# Editing an antibody against a TadE-like protein

The target is a TadE-like protein from Actinopolymorpha pittospori, and the sequence used may represent a single domain. The binding site combines a helical patch, neighboring strands and the loops around them.

Target sequence: MVTLGMVWVVTAMTLQARCADAARDTARALARGESVLDSEADGRRSAPPGAHIAVGRGGGVATVEVRVDARPAWPVLAHLPPVTVSGRAVVALEPGTP

The starting antibody Fv: VH: QVQLVQSGAEVKKPGSSVKVSCKASGGSIRDFGVSWVRQAPGQGLEWMGWIIPMFDKTNYAQKFQGRVIITADESSNTAYMELNSLKSEDTAVYYCAKDNLIYPADESGDPVEGLDIWGQGTMVTVSS VL: DIVLTQTPLSLPVSLGDQASISCRSSQSLPEIYGYIDFHWYLQKPGQSPKLLIYKVSNRASGVPDRFSGSGSGTDFTLKISRVEAEDLGVYFCSQEDYYSPYTFGAGTKLELK

Numbering runs sequentially along each chain. Antibody residues are marked heavy-chain or light-chain, and unmarked residues belong to the target. All structures here are computational predictions, and every outcome is calculated from their interfaces rather than measured.

The starting design is the current lead until a candidate overtakes it.

## Heavy-chain N59P with light-chain Y35A and Y99W

Heavy-chain N59 grazes G59. Light-chain Y35 hydrogen-bonds to R57, while light-chain Y99 rests against G60, L93 and P95 and bonds to the backbone of L93 and E94.

The calculation disfavors this candidate. It yields no reliable pose, though removing both tyrosines' hydrogen-bonding hydroxyls is a plausible cost.

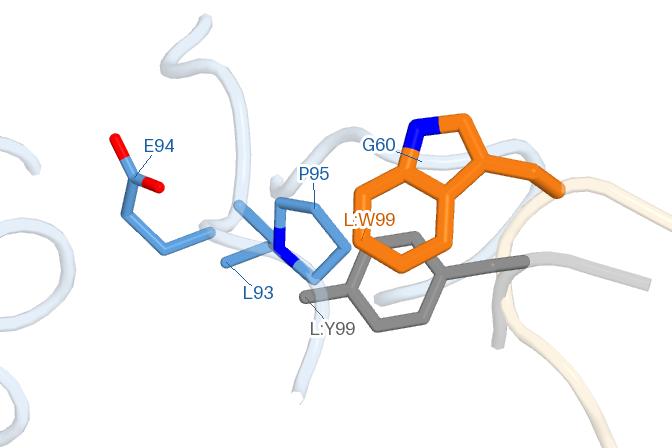
Light-chain Y99W near G60, L93, E94 and P95, with the old side chain gray, the new one orange and the target blue. Only one of the repeated predictions is pictured each time, with dashes for its possible hydrogen bonds; some don't hold up in repeat predictions, and the text doesn't count them.

## Heavy-chain F55S and E107L

Heavy-chain F55 lies across G56, T63, V64, E65 and R88. Heavy-chain E107 has no lasting contact.

This pair comes out far behind in the prediction, with its placement uncertain. Serine is probably too small to cover the strand surface beneath the ring.

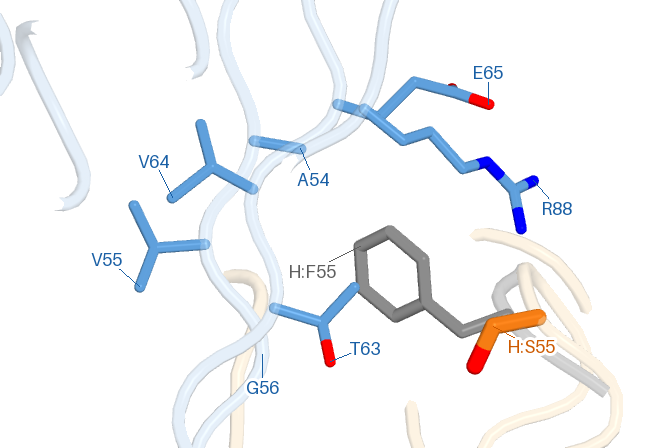
Heavy-chain F55S, overlaid on the earlier pose, near G56, T63, E65 and R88.

## Heavy-chain Y103I with light-chain Y33F

Heavy-chain Y103 contacts V36, V55 and R57, pairing backbones with V55. Light-chain Y33 bonds to the L30 backbone and touches G33, E34, R57 and L93.

The prediction is essentially unchanged, so the current lead stays. Isoleucine keeps the backbone bond but loses packing against V55. Phenylalanine gives up its hydrogen bond and settles against L30, V36, R57 and L93, suggesting that nonpolar contact can compensate.

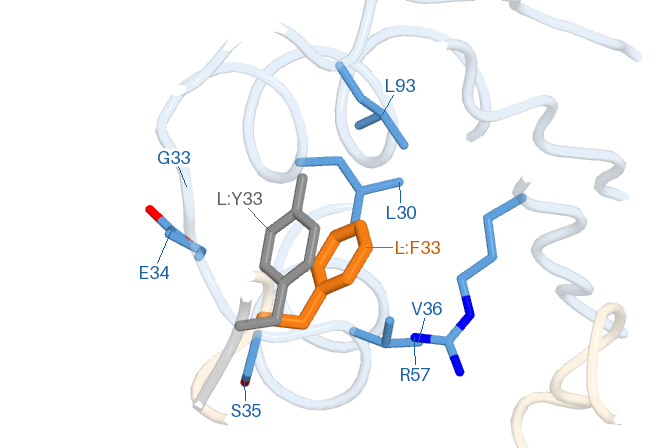
Light-chain Y33F near L30, V36, R57 and L93.

## Heavy-chain F55Y with light-chain Y33N and Y99A

These edits replace the heavy-chain phenylalanine on the strands and the light-chain tyrosines beside G33 and P95.

The candidate falls behind in the prediction and has no dependable pose. Shrinking two aromatic side chains likely sacrifices packing, although the added heavy-chain hydroxyl may also matter.

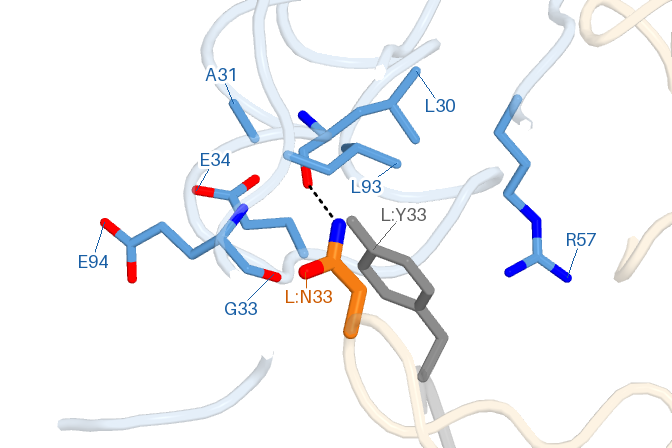
Light-chain Y33N near L30, G33, E34 and R57.

## Heavy-chain A105V with light-chain Y33R and Y98W

Heavy-chain A105 touches E40, and light-chain Y33 bonds to the L30 backbone. Light-chain Y98 contacts L93, hydrogen-bonds to R57 and pairs backbones with G59 and G60.

The calculation shows no real preference, and the edits are dropped. Valine gains a backbone bond to I53, arginine retains the L30 bond, and tryptophan preserves the backbone pairing. However, light-chain positions 35 and 98 both lose their bonds to R57, perhaps canceling the gain.

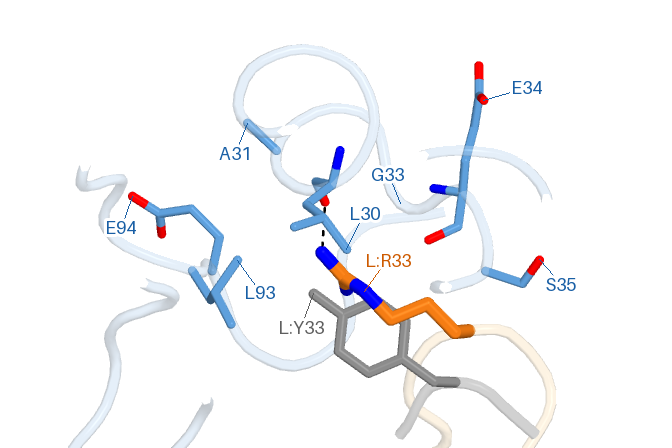
Light-chain Y33R near L30, G33 and S35.

## Heavy-chain L101F and I102P with light-chain Y98L

Heavy-chain L101 pairs backbones with R57, and heavy-chain I102 skims A54, V55 and G56. Light-chain Y98 bonds to R57, G59 and G60.

This combination is strongly disfavored by the calculation and cannot be placed with confidence. Proline may distort a loop that pairs with the target's strand, while leucine offers R57 no side-chain hydrogen bond.

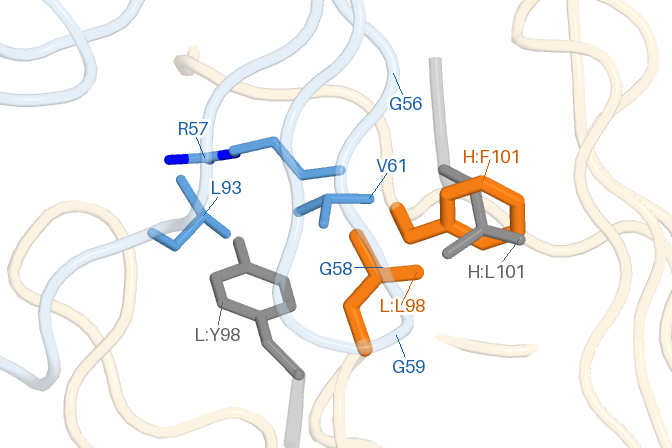
Light-chain Y98L and heavy-chain L101F, overlaid on the earlier pose, near R57, G59 and L93.

## Heavy-chain L101G, P104Y and E107L

Heavy-chain L101 holds R57 through its backbone. Heavy-chain P104 only brushes E40, H52 and I53, and heavy-chain E107 makes no persistent contact.

The candidate comes out far ahead in the prediction and becomes the current lead, carrying all three edits forward.

The pose shifts. Heavy-chain Y104 now covers V36 and V55, pairs backbones with V55 and hydrogen-bonds to R57. Heavy-chain L107 contacts V36, L37 and E40 and bonds to E40 through its backbone. Heavy-chain G101 hardly meets R57, whose backbone bond passes to heavy-chain I102. A salt bridge between heavy-chain R30 and E65 disappears.

CDR-H3 thus appears to slide along the strand by one residue. Replacing proline frees a backbone NH for bonding, glycine may ease the rearrangement, and leucine suits the helix's nonpolar patch better than glutamate. No edit earns sole credit, and heavy-chain E107L also appeared in a losing pair.

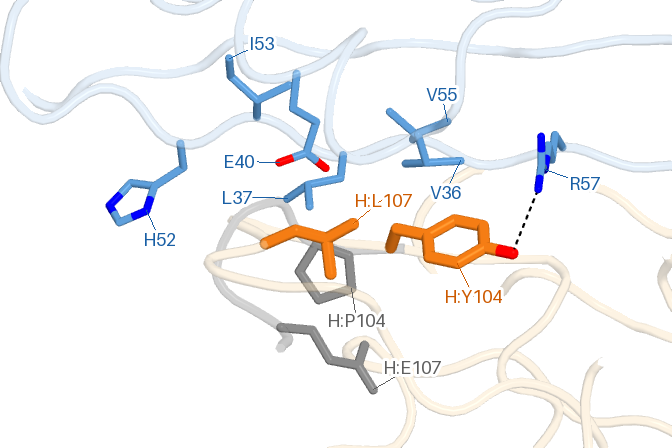
Heavy-chain P104Y and E107L near V36, L37, E40, V55 and R57.

## Heavy-chain D106E with light-chain P30V

In the current lead, heavy-chain D106 forms a salt bridge with R44 and hydrogen-bonds to H52 and the I53 backbone. Light-chain P30 touches G96.

The prediction comes out about level, leaving the current lead in place. Glutamate keeps H52 but loses R44 and I53, and valine makes no stable contact. The contacts do not explain why these losses cost so little.

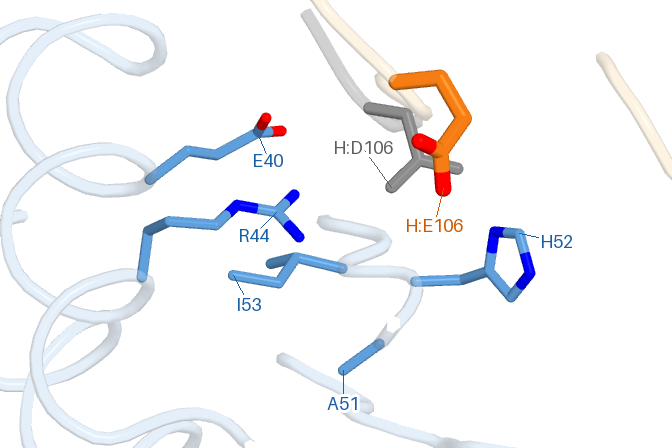
Heavy-chain D106E near R44, H52 and I53.

## Heavy-chain F55Y with light-chain P30L and Y102F

Heavy-chain F55 now spans A54, V55, G56, T63, E65 and R88. Light-chain P30 meets G96, while light-chain Y102 has no regular target contact.

The calculation heavily disfavors the candidate, and no trustworthy pose emerges. The added hydroxyl may fit poorly against the strands, but the light-chain edits could equally disturb their own loops.

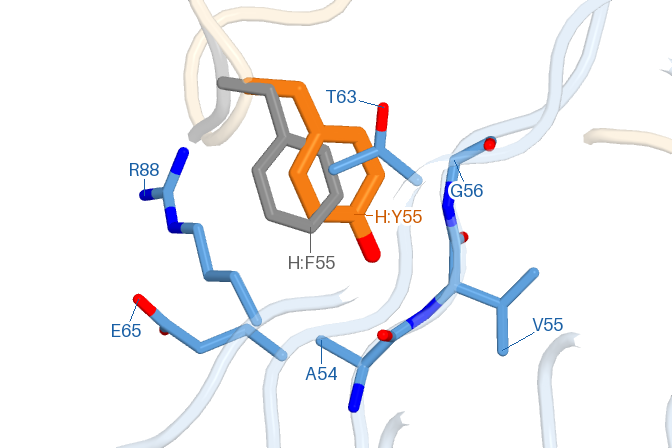
Heavy-chain F55Y, overlaid on the earlier pose, near A54, T63, E65 and R88.

## Heavy-chain I102P and D106T

Heavy-chain I102 pairs backbones with R57, and heavy-chain D106 engages R44, H52 and I53.

Together the edits land far behind in the prediction, without a settled pose. Proline lacks a backbone NH and threonine lacks a charge, so both ends of the strand contact may suffer.

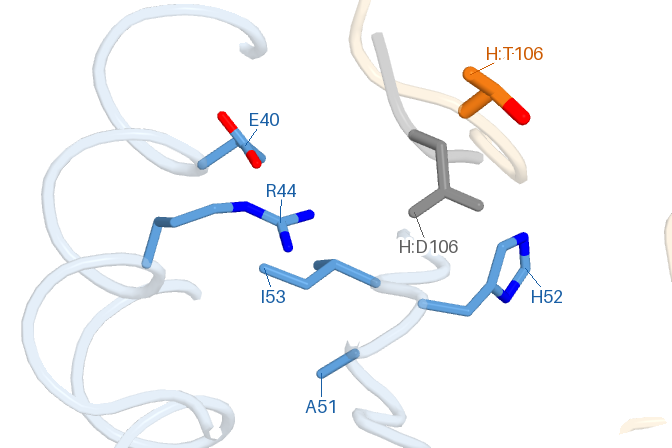
Heavy-chain D106T near R44, H52 and I53.

## Heavy-chain N59G and Y104K

Heavy-chain N59 makes only glancing contact with G59, whereas heavy-chain Y104 engages V36, V55 and R57.

The calculation strongly disfavors this pair and leaves its pose unresolved. Lysine would trade a ring suited to two valines for a positive charge beside R57, a likely mismatch.

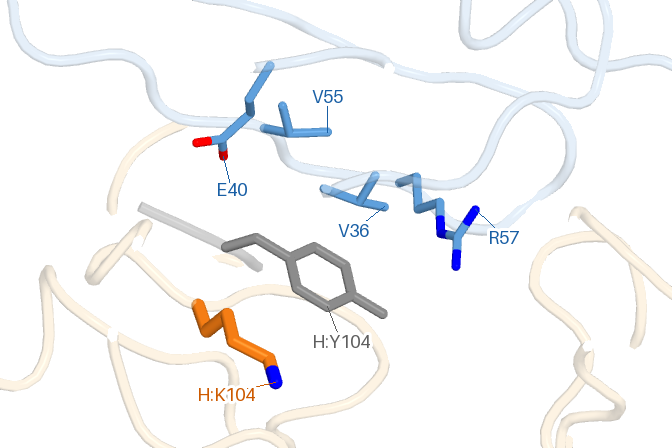
Heavy-chain Y104K, overlaid on the earlier pose, near V36, V55 and R57.

## Heavy-chain I102Q and E113Y

Both positions adjoin R57: heavy-chain I102 bonds to its backbone, and heavy-chain E113 touches it lightly.

The result trails far behind in the prediction, with no convincing placement. Glutamine could still make the backbone bond, so the contacts offer little explanation. Altered loop shape or the loss of negative charge near R57 may contribute.

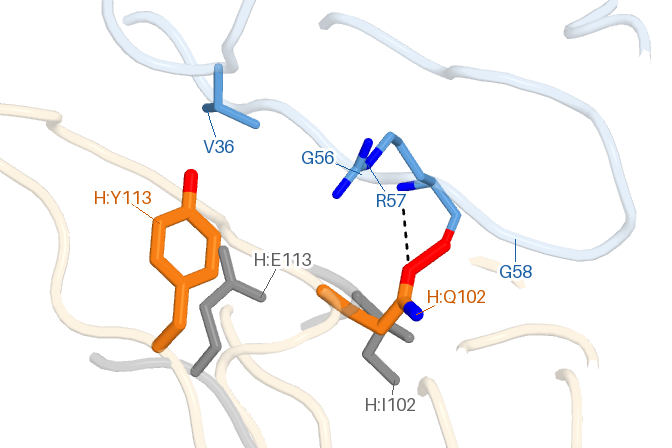
Heavy-chain I102Q and E113Y near V36, G56, R57 and G58.

## Heavy-chain K57G and L107Y

Heavy-chain K57 sits at the fringe of G58 and V61. Heavy-chain L107 nestles against V36, L37 and E40.

The candidate is disfavored by a wide margin, and its modelled position is unreliable. Tyrosine may be too bulky for the helical patch, or glycine may loosen CDR-H2.

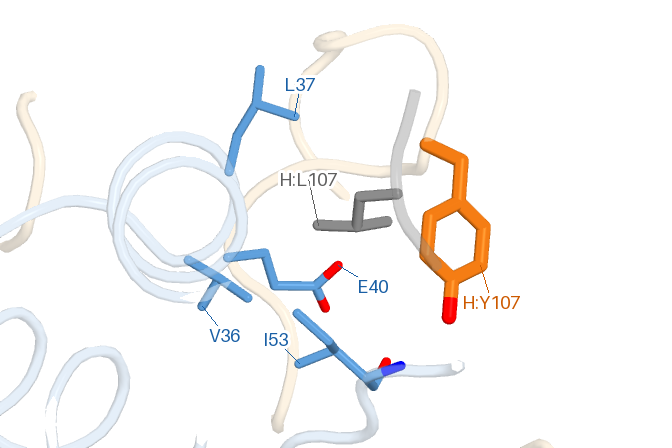
Heavy-chain L107Y, overlaid on the earlier pose, near V36, L37 and E40.

## Heavy-chain F55N with light-chain Y99F

Heavy-chain F55 covers the strands. Light-chain Y99 leans on L93, E94 and P95 and bonds to the E94 backbone.

The prediction puts this pair far behind and finds no firm pose. Asparagine probably forfeits broad packing, while phenylalanine lacks the hydroxyl that likely holds E94.

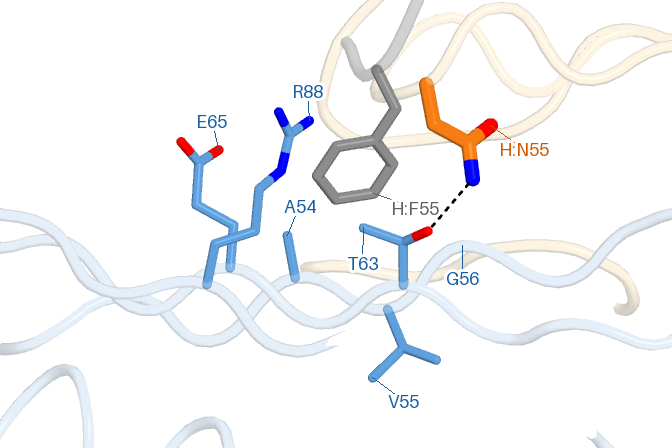
Heavy-chain F55N near A54, G56, T63, E65 and R88.

## Heavy-chain A105L with light-chain Y98Q

Heavy-chain A105 has only faint contact with E40, I53 and A54. Light-chain Y98 still touches R57 and L93 and pairs with G59 and G60, but no longer hydrogen-bonds to R57.

The calculation favors this candidate, and both edits enter the current lead. Leucine packs against A54. Glutamine gives up L93 but keeps the backbone pairing and restores a hydrogen bond to R57. Either gain could outweigh the costs, which include heavy-chain D106 approaching the like-charged E40.

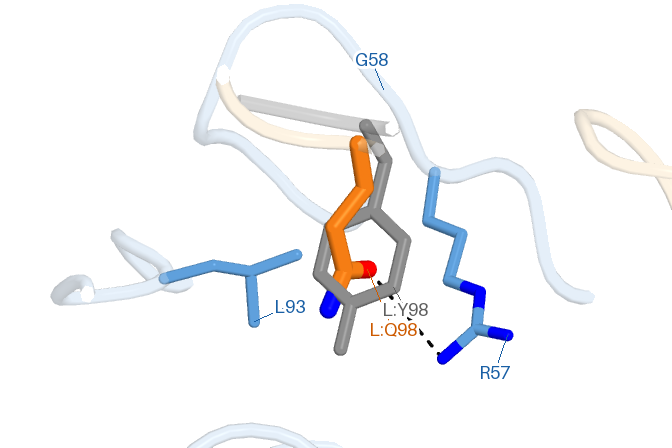
Light-chain Y98Q near R57, G58 and L93.

## The resulting design

The best design carries heavy-chain L101G, P104Y, A105L and E107L with light-chain Y98Q. It comes out far ahead of the start, with a confidently predicted interface.

Its sequence: VH: QVQLVQSGAEVKKPGSSVKVSCKASGGSIRDFGVSWVRQAPGQGLEWMGWIIPMFDKTNYAQKFQGRVIITADESSNTAYMELNSLKSEDTAVYYCAKDNGIYYLDLSGDPVEGLDIWGQGTMVTVSS VL: DIVLTQTPLSLPVSLGDQASISCRSSQSLPEIYGYIDFHWYLQKPGQSPKLLIYKVSNRASGVPDRFSGSGSGTDFTLKISRVEAEDLGVYFCSQEDQYSPYTFGAGTKLELK

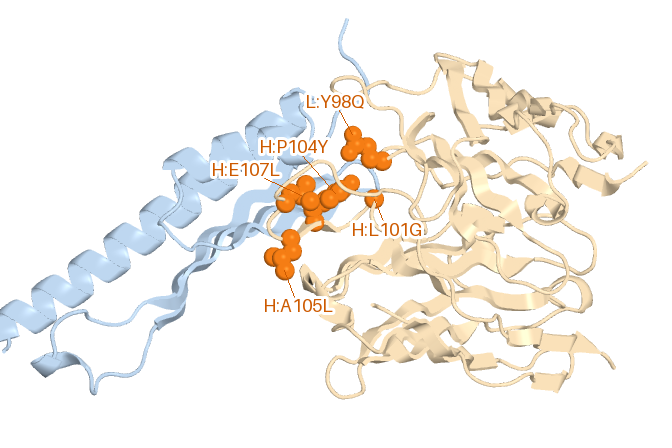
The final complex, with the target pale blue, the antibody pale orange and the changed side chains as orange spheres.

## What this target wants

The predictions favor a CDR-H3 that runs along the target's strand, with heavy-chain positions 102, 104 and 106 pairing backbones with R57, V55 and I53. The preferred loop has glycine at heavy-chain 101, isoleucine at 102, tyrosine at 104 over V36 and V55, and leucines at 105 and 107 against A54 and the helix. Aspartate at heavy-chain 106 reaches R44 and H52, though glutamate appears tolerated.

Around that loop, the predictions favor phenylalanine at heavy-chain 55 across the strands, glutamine at light-chain 98 as a hydrogen-bond partner for R57, and tyrosine at light-chain 99 against L93, E94 and P95. Light-chain 33 seems more permissive, having accepted phenylalanine or arginine in the starting pose.

They argue against proline in the strand-pairing stretch, positive charge at heavy-chain 104, a bulky ring at heavy-chain 107, and replacing heavy-chain F55 or light-chain Y99. Because every candidate combines edits, these preferences for individual positions remain inferences.